Scientist: The target is the HicB-like antitoxin of toxin-antitoxin system domain-containing protein, from Bacteria candidate phyla: MKKTIKELQFKVIIEQDEDGWYVASVPELEGCYTQGKTVEQVRERIKEVIRLVLETDKTAIKAKLQHPISTPNFLGIEDISIQYA

The starting antibody Fv, numbered sequentially along each chain, is: VH: QVQLVESGGGVVRPGRSLRLSCAASGFALFRYRMNWVRQAPGKGLEWVAYIFQFGDAKYYRDSVKGRFTISRDDSKNTLYLQMNSLRTEDTAVYYCARVNAVVYGGGHLTSYMDVWGLGTTVTVSS VL: DIVMTQSPLSLSVTPGEPASISCRSSQSLLNSKGLNKLDWYLQKPGHSPQLLIYLASNRFSGVPDRFSGSGSGTEYTLKISRVEAEDVGVYYCMQSVRKPYTFGQGTKLEIK

Backbone model:
Amino acid sequence: MKKTIKELQFKVIIEQDEDGWYVASVPELEGCYTQGKTVEQVRERIKEVIRLVLETDKTAIKAKLQHPISTPNFLGIEDISIQYA
Amino acid sequence: QVQLVESGGGVVRPGRSLRLSCAASGFALFRYRMNWVRQAPGKGLEWVAYIFQFGDAKYYRDSVKGRFTISRDDSKNTLYLQMNSLRTEDTAVYYCARVNAVVYGGGHLTSYMDVWGLGTTVTVSS
Amino acid sequence: DIVMTQSPLSLSVTPGEPASISCRSSQSLLNSKGLNKLDWYLQKPGHSPQLLIYLASNRFSGVPDRFSGSGSGTEYTLKISRVEAEDVGVYYCMQSVRKPYTFGQGTKLEIK
Repeated sequence: MKKTIKELQFKVIIEQDEDGWYVASVPELEGCYTQGKTVEQVRERIKEVIRLVLETDKTAIKAKLQHPISTPNFLGIEDISIQYA
Repeated sequence: QVQLVESGGGVVRPGRSLRLSCAASGFALFRYRMNWVRQAPGKGLEWVAYIFQFGDAKYYRDSVKGRFTISRDDSKNTLYLQMNSLRTEDTAVYYCARVNAVVYGGGHLTSYMDVWGLGTTVTVSS
Repeated sequence: DIVMTQSPLSLSVTPGEPASISCRSSQSLLNSKGLNKLDWYLQKPGHSPQLLIYLASNRFSGVPDRFSGSGSGTEYTLKISRVEAEDVGVYYCMQSVRKPYTFGQGTKLEIK
């Protein structure tokens, strides 16, 4: 039997905490998060964590295979400043 | 099925050492940050120590800094607390707790202790 | 350290009646991202603590809707709309905005 390989895309949120750690989280996967000292480190670590979650969580991989490409409607999260007196 | 079980508690004299273990089952420990929380007899809860995934950071309450060491062995699915130079005020039930996280409104991560162990009793007395 | 003060420390309630527990902090629990980092735990007699409420007002999975949390900044309240026998235990608020993380003293809920 021949396996079909699919590209799986996940949205990843990276933010910096109060102690300066970069924290990456995956909204589509509950409890899927990690941290790093640099953005580059946390980007690599979150990829590894995602792979391990998909290998160990049959519900998560099953759901993602039905919708392998993240839908594109997220454009960003911004801090908007206004002045107020 | 998700469970944390602590062990290694006992009765010891001041100045001695104990090593607590916290065995995780039903989930992979490497995914989670972990806390130790203790409860002295008849008293409330007290946060003791916190460890990140991969051991990237460790935090302690001031009263145990330099005496206690939190660690993890993800290949054994086990969290540890090495307690040296024990004092009578360290007498408590010790719980390990799993720190889980969710993305909450606005896309920000928050975390909480969603699974607690059964507790192991440490008694430090002369 | 952030001091967490609960009141009352003990509460005796007739089944079916409401209960209200207050938690006050010595500093704001609002973090830099605008989240109130206040959680509520219940420790039933002879058991480990269990999570009830996170971020001041969000019920954890499986927690009955008779439990509700409110508040912000330095003042927080846990309410039980109708107390049941299974609600007996000690309730703790906990802040996680700044290390060391700290708990309130606990509020013991008993049935009359």

Colleague: Every structure and binding outcome here comes from computational prediction, not measurement.

Scientist: What do heavy-chain Phe30→Ala in CDR-H1 and Asp56→Glu in CDR-H2 do in the first trial?

Colleague: Predicted binding is about the same, so the start remains the reference. Ala30 only grazes target Leu52, where phenylalanine packed, but heavy-chain Arg31 now rests there and may compensate. Glu56 keeps aspartate's target contacts: packing against Trp21, a hydrogen bond to Gln35 and a salt bridge with Arg45.

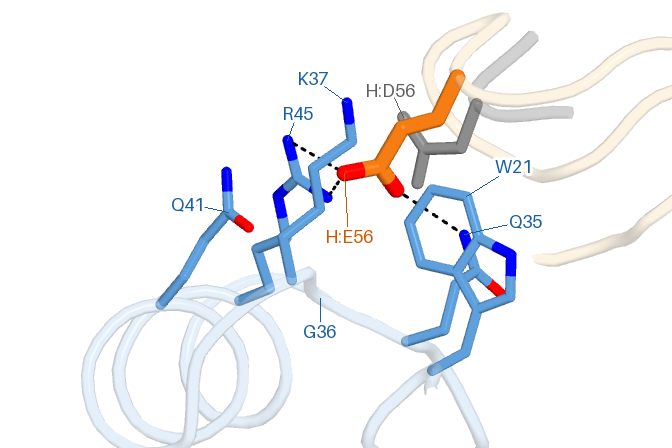
Heavy-chain Asp56→Glu, with the old side chain gray, the new one orange and target residues, including Trp21, Gln35 and Arg45, blue. Each close-up shows one of several predicted models, with close polar atoms joined by dashes; only those that persist from model to model count as bonds in the text.

Scientist: What about heavy-chain Asp56→Tyr with Ala57→Trp, both in CDR-H2?

Colleague: That variant is predicted to bind much more weakly. Both original residues lie against target Trp21, and their replacements cannot be placed reliably. Losing the charge that pairs with target Arg45 could hurt, as could the added bulk.

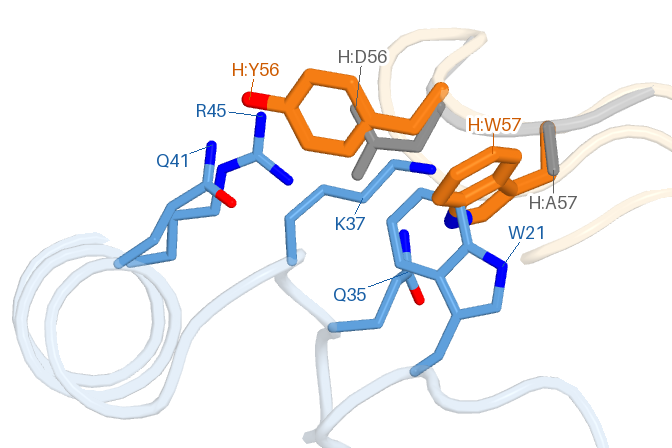
Heavy-chain Asp56→Tyr and Ala57→Trp overlaid on the reference pose, near target Trp21, Gln35 and Arg45.

Scientist: And heavy-chain Phe52→Glu alone, in the same loop?

Colleague: The prediction is that it binds far more weakly. Phe52 sits against target Trp21 and Gln35, whereas the glutamate's position is uncertain. A charged group is probably a poor substitute for a nonpolar ring beside tryptophan.

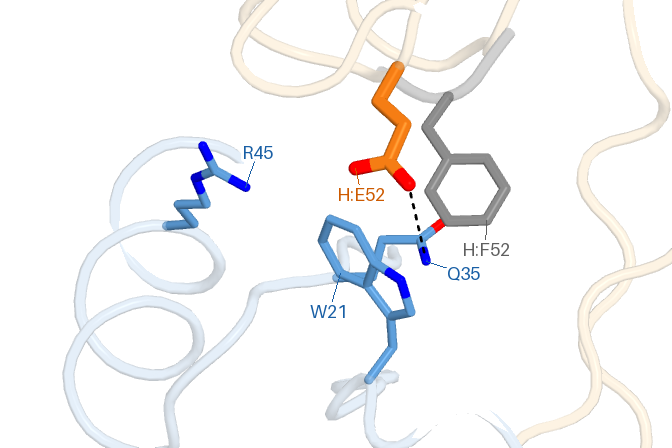
Heavy-chain Phe52→Glu with target Trp21, Gln35 and Arg45.

Scientist: How does heavy-chain Phe52→Tyr fare with Ala101→Asp in CDR-H3?

Colleague: It is predicted to bind more weakly. Tyr52 keeps the ring's packing and adds hydrogen bonds to target Asp17 and Asp19. Asp101 lies against target Tyr33 as alanine did, but heavy-chain Leu109 loses contact with that ring. Burying a carboxylate may outweigh the new bonds, though neither mutation is isolated.

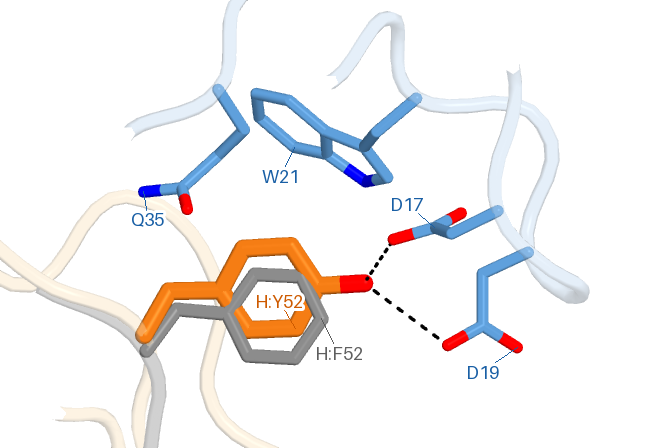
Heavy-chain Phe52→Tyr with target Asp17, Asp19, Trp21 and Gln35.

Scientist: What happens with heavy-chain Ala57→Val by itself?

Colleague: The Fv is expected to bind more weakly. Alanine fits against target Trp21, and valine has no dependable placement. Taken with the earlier tryptophan variant, this suggests there is little room here.

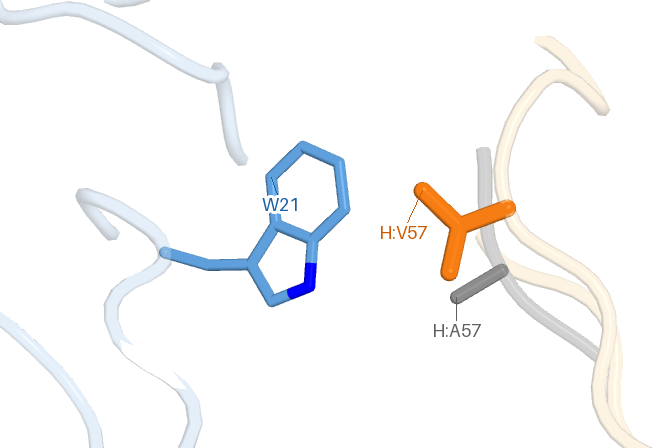
Heavy-chain Ala57→Val beside target Trp21.

Scientist: And heavy-chain Asn100→Ser, in CDR-H3?

Colleague: Predicted binding is essentially unchanged. Asparagine only brushes target Glu30 and Gly31, and serine only brushes target Tyr33, so neither polar side chain seems to contribute much in this setting.

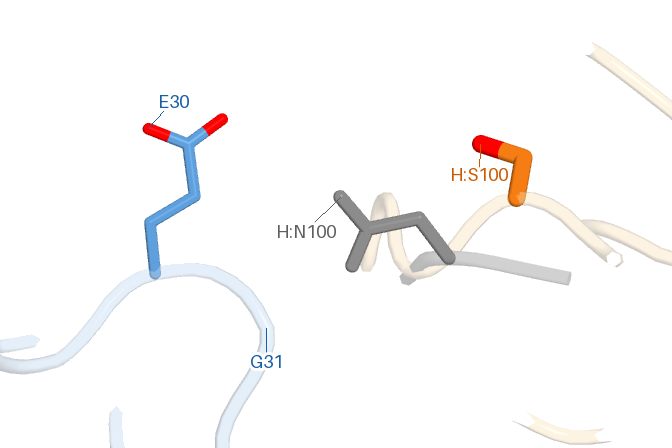
Heavy-chain Asn100→Ser near target Glu30 and Gly31.

Scientist: What comes of heavy-chain Gly106→Tyr in CDR-H3 with light-chain Asn31→Tyr in CDR-L1?

Colleague: The pair is predicted to bind about as tightly as the reference, still the starting design. Gly106 has no lasting contact, Asn31 just reaches target Glu18, and neither tyrosine settles on the target. Elsewhere, heavy-chain Tyr59 gains a hydrogen bond to target Asp19, while heavy-chain Arg31 and Gln53 lose theirs to the target backbone.

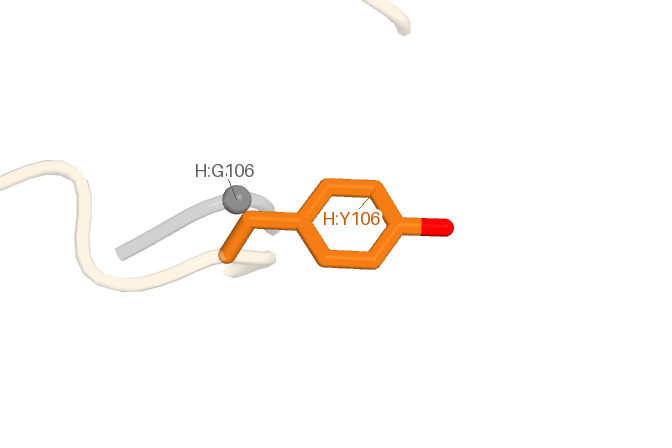
Heavy-chain Gly106→Tyr, with no target residue close enough to draw.

Scientist: What does heavy-chain Phe30→Arg do?

Colleague: It is predicted to bind more tightly and becomes the reference. Arg30 still packs against Leu52 on the target helix and adds a salt bridge with target Glu48. Arginine plausibly suits this spot because its hydrocarbon stem can cover the leucine while its charged tip reaches the acid. Heavy-chain Arg33 and Tyr59 also gain hydrogen bonds, to target Tyr33 and Asp19 respectively.

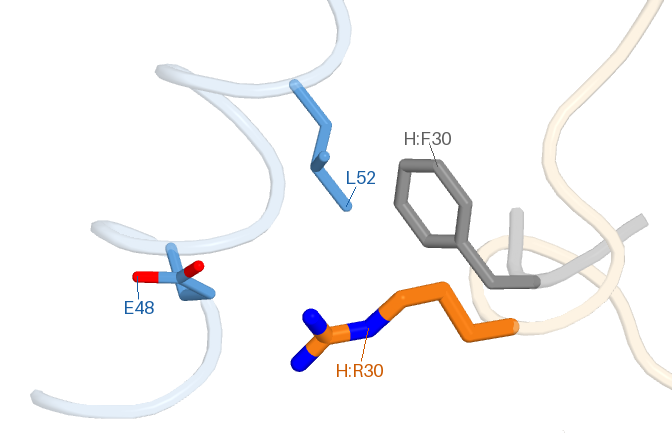
Heavy-chain Phe30→Arg with target Glu48 and Leu52.

Scientist: How about heavy-chain Arg33→Lys in CDR-H1 with Leu109→Gln in CDR-H3?

Colleague: This combination is modelled as binding more weakly. Lys33 keeps the hydrogen bond to target Gln35 but loses the packing and backbone hydrogen bond with target Tyr33. Gln109 meets target Val23 instead of Ser25 and Tyr33. A looser hold around that tyrosine may be the cost, even though heavy-chain Val103 now touches it.

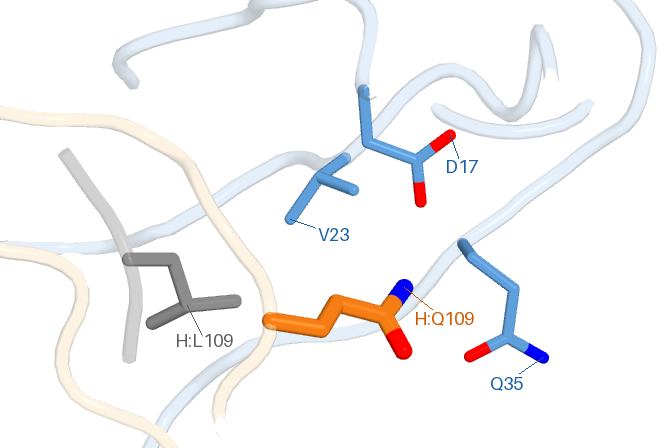
Heavy-chain Leu109→Gln, with the reference overlaid on the new pose, near target Asp17, Val23 and Gln35.

Scientist: And heavy-chain Phe54→Tyr in CDR-H2 with Ser111→Phe in CDR-H3?

Colleague: With these, the Fv is predicted to bind more tightly, and both join Arg30 in the reference. Tyr54 lies against target Arg45 just as phenylalanine did. Ser111 had no stable contact, whereas Phe111 reaches target Tyr33. That aromatic packing is a plausible explanation, but the trial does not separate the mutations.

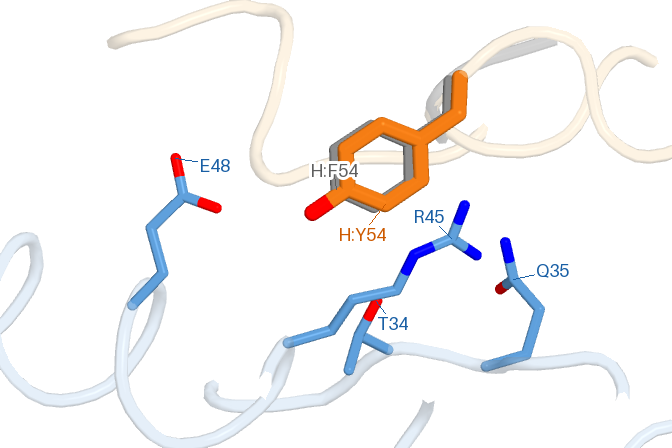
Heavy-chain Phe54→Tyr with target Thr34, Gln35, Arg45 and Glu48.

Scientist: What about heavy-chain Gly107→Thr and Leu109→Ile, both in CDR-H3?

Colleague: The variant is expected to bind more tightly, so both are carried forward. Thr107, like glycine, only skims target Ile13 and Glu15. Ile109 keeps its backbone hydrogen bond to target Glu15 and its contact with Ser25, and trades target Tyr33 for Ile13, Val23 and Ala24. Its branching may fit these strands better, although threonine could also help by stiffening the loop. Heavy-chain Tyr32 now packs against target Tyr33, and heavy-chain Asn100 hydrogen-bonds to target Glu30.

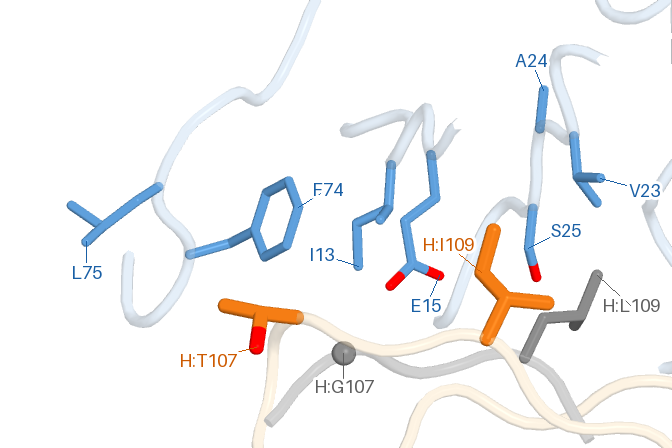
Heavy-chain Gly107→Thr and Leu109→Ile with target residues including Ile13, Glu15, Val23, Ala24 and Ser25.

Scientist: What follows from heavy-chain Phe52→His with Ala101→Ile?

Colleague: It is predicted to bind far more weakly. His52 still meets target Trp21 and Gln35, and Ile101 still meets target Tyr33, so their own contacts do not explain the drop. However, heavy-chain Val103 leaves target Pro27, and heavy-chain Ile109 leaves target Ala24 and Ser25, suggesting that CDR-H3 sits less snugly.

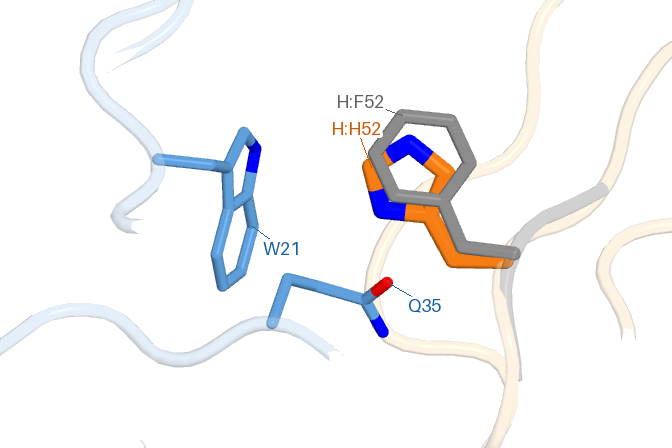
Heavy-chain Phe52→His beside target Trp21 and Gln35.

Scientist: And heavy-chain Phe52→Ser with Asp56→Leu?

Colleague: The prediction has this pair binding much more weakly. The new contacts are too uncertain to describe. Serine lacks the ring that covers target Trp21, and leucine's side chain can neither hydrogen-bond to target Gln35 nor pair with target Arg45, so either mutation could be responsible.

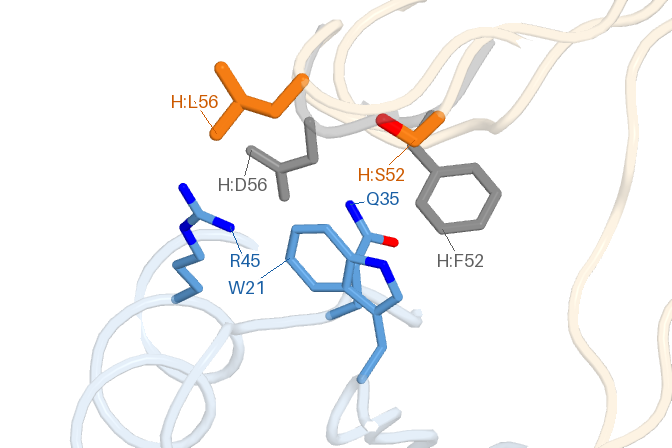
Heavy-chain Phe52→Ser and Asp56→Leu overlaid on the reference pose, near target Trp21, Gln35 and Arg45.

Scientist: How do heavy-chain Phe52→Ile and Thr107→Ile compare with the reference?

Colleague: That variant is predicted to bind more weakly. Ile52 retains contact with target Trp21 and Gln35, and Ile107 packs against target Ile77, where threonine made only glancing contacts elsewhere. But heavy-chain Gln53 loses hydrogen bonds to target Tyr33 and Gln35, and heavy-chain Asp56 loses its bond to that glutamine. The flat Phe52 ring may help position these neighbours.

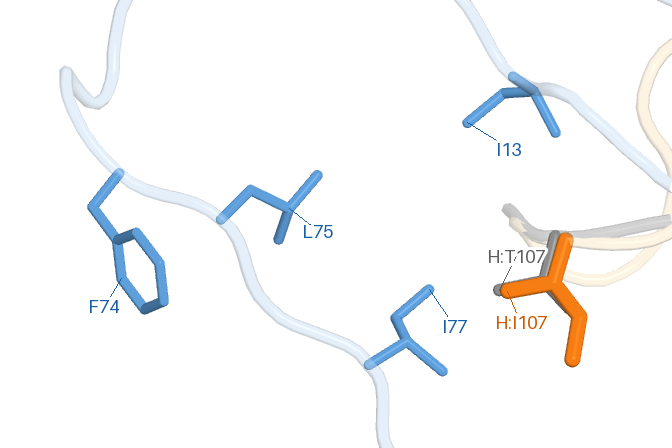
Heavy-chain Thr107→Ile with target Ile13, Phe74, Leu75 and Ile77.

Scientist: What about heavy-chain Arg31→Leu in CDR-H1 with Gly106→Met?

Colleague: The Fv is expected to bind much more weakly. Leu31 keeps target Leu52 and adds Val53, but gives up arginine's hydrogen bonds to the backbone of target Glu30 and Gly31. Met106, like glycine, hardly engages the target, and heavy-chain His108 loses its hydrogen bond to target Glu15. The extra nonpolar contact apparently cannot replace those bonds.

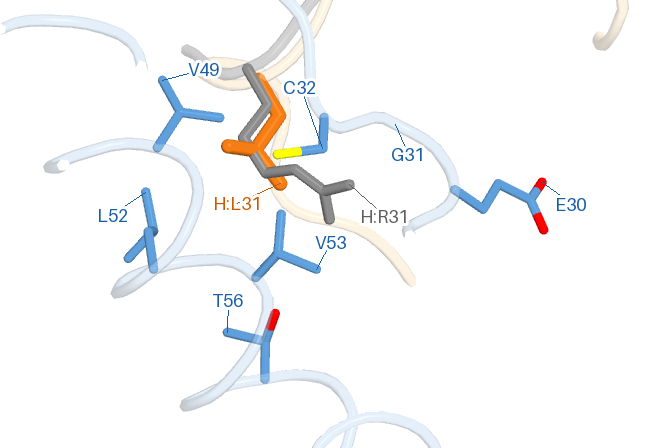
Heavy-chain Arg31→Leu with target residues including Glu30, Gly31, Leu52 and Val53.

Scientist: And heavy-chain Arg33→Leu with Phe111→Val?

Colleague: This pair is predicted to bind far more weakly. Leu33 preserves the contacts with target Tyr33 but loses the hydrogen bond to target Gln35, which also loses bonds from heavy-chain Gln53 and Asp56. Val111 seems too short to reach target Val23 and Tyr33 as phenylalanine does. New interactions with target Glu48 do not appear to make up the difference.

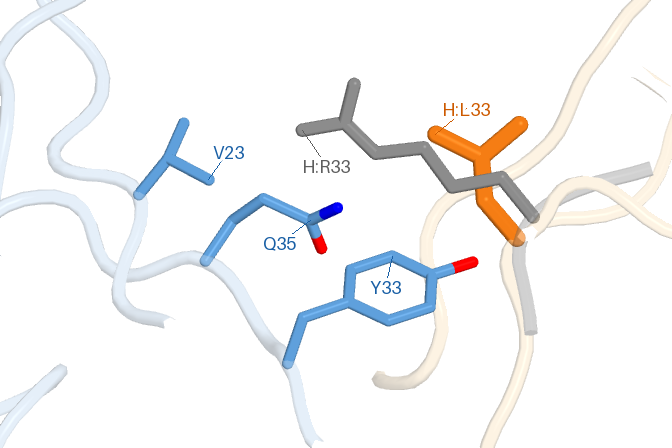
Heavy-chain Arg33→Leu with target Val23, Tyr33 and Gln35.

Scientist: Which variant ranks highest overall?

Colleague: The one with heavy-chain Phe30→Arg, Phe54→Tyr, Gly107→Thr, Leu109→Ile and Ser111→Phe. Its interface is modelled with confidence, and it is predicted to bind far more tightly than the start: VH: QVQLVESGGGVVRPGRSLRLSCAASGFALRRYRMNWVRQAPGKGLEWVAYIFQYGDAKYYRDSVKGRFTISRDDSKNTLYLQMNSLRTEDTAVYYCARVNAVVYGGTHITFYMDVWGLGTTVTVSS VL: DIVMTQSPLSLSVTPGEPASISCRSSQSLLNSKGLNKLDWYLQKPGHSPQLLIYLASNRFSGVPDRFSGSGSGTEYTLKISRVEAEDVGVYYCMQSVRKPYTFGQGTKLEIK

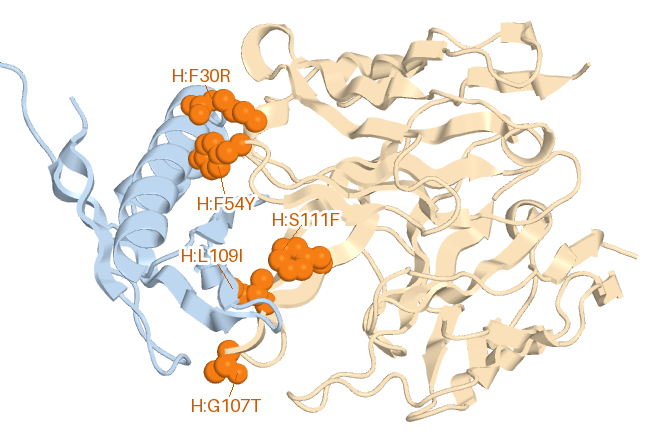
The whole final complex, with the target pale blue, the binder pale orange and side chains that differ from the start as orange spheres.

Scientist: So what does this target want from a binder?

Colleague: The predictions favor nonpolar packing across the target's strands: heavy-chain Phe52 against target Trp21, heavy-chain Ile109 over target Ile13 and Val23 to Ser25, and heavy-chain Phe111 against target Val23 and Tyr33.

Around that, they favor polar partners. Heavy-chain Arg31 bonds to the target's loop backbone, heavy-chain Arg33 and Gln53 bond to target Gln35, and an acid at heavy-chain position 56 pairs with target Arg45. Light-chain Lys33 and Lys99, never varied, meet target Glu15 and Asp19. Arginine is also preferred at heavy-chain position 30, although the final model retains only its packing against target Leu52, without the salt bridge.

The predictions argue against glutamate at heavy-chain position 52 and extra bulk at heavy-chain Ala57. Less certainly, because the evidence comes from paired mutations, they discourage other replacements of heavy-chain Phe52, a larger or charged residue at heavy-chain Ala101, and trading the hydrogen-bonding side chains of heavy-chain Arg31, Arg33 or Asp56 for nonpolar ones.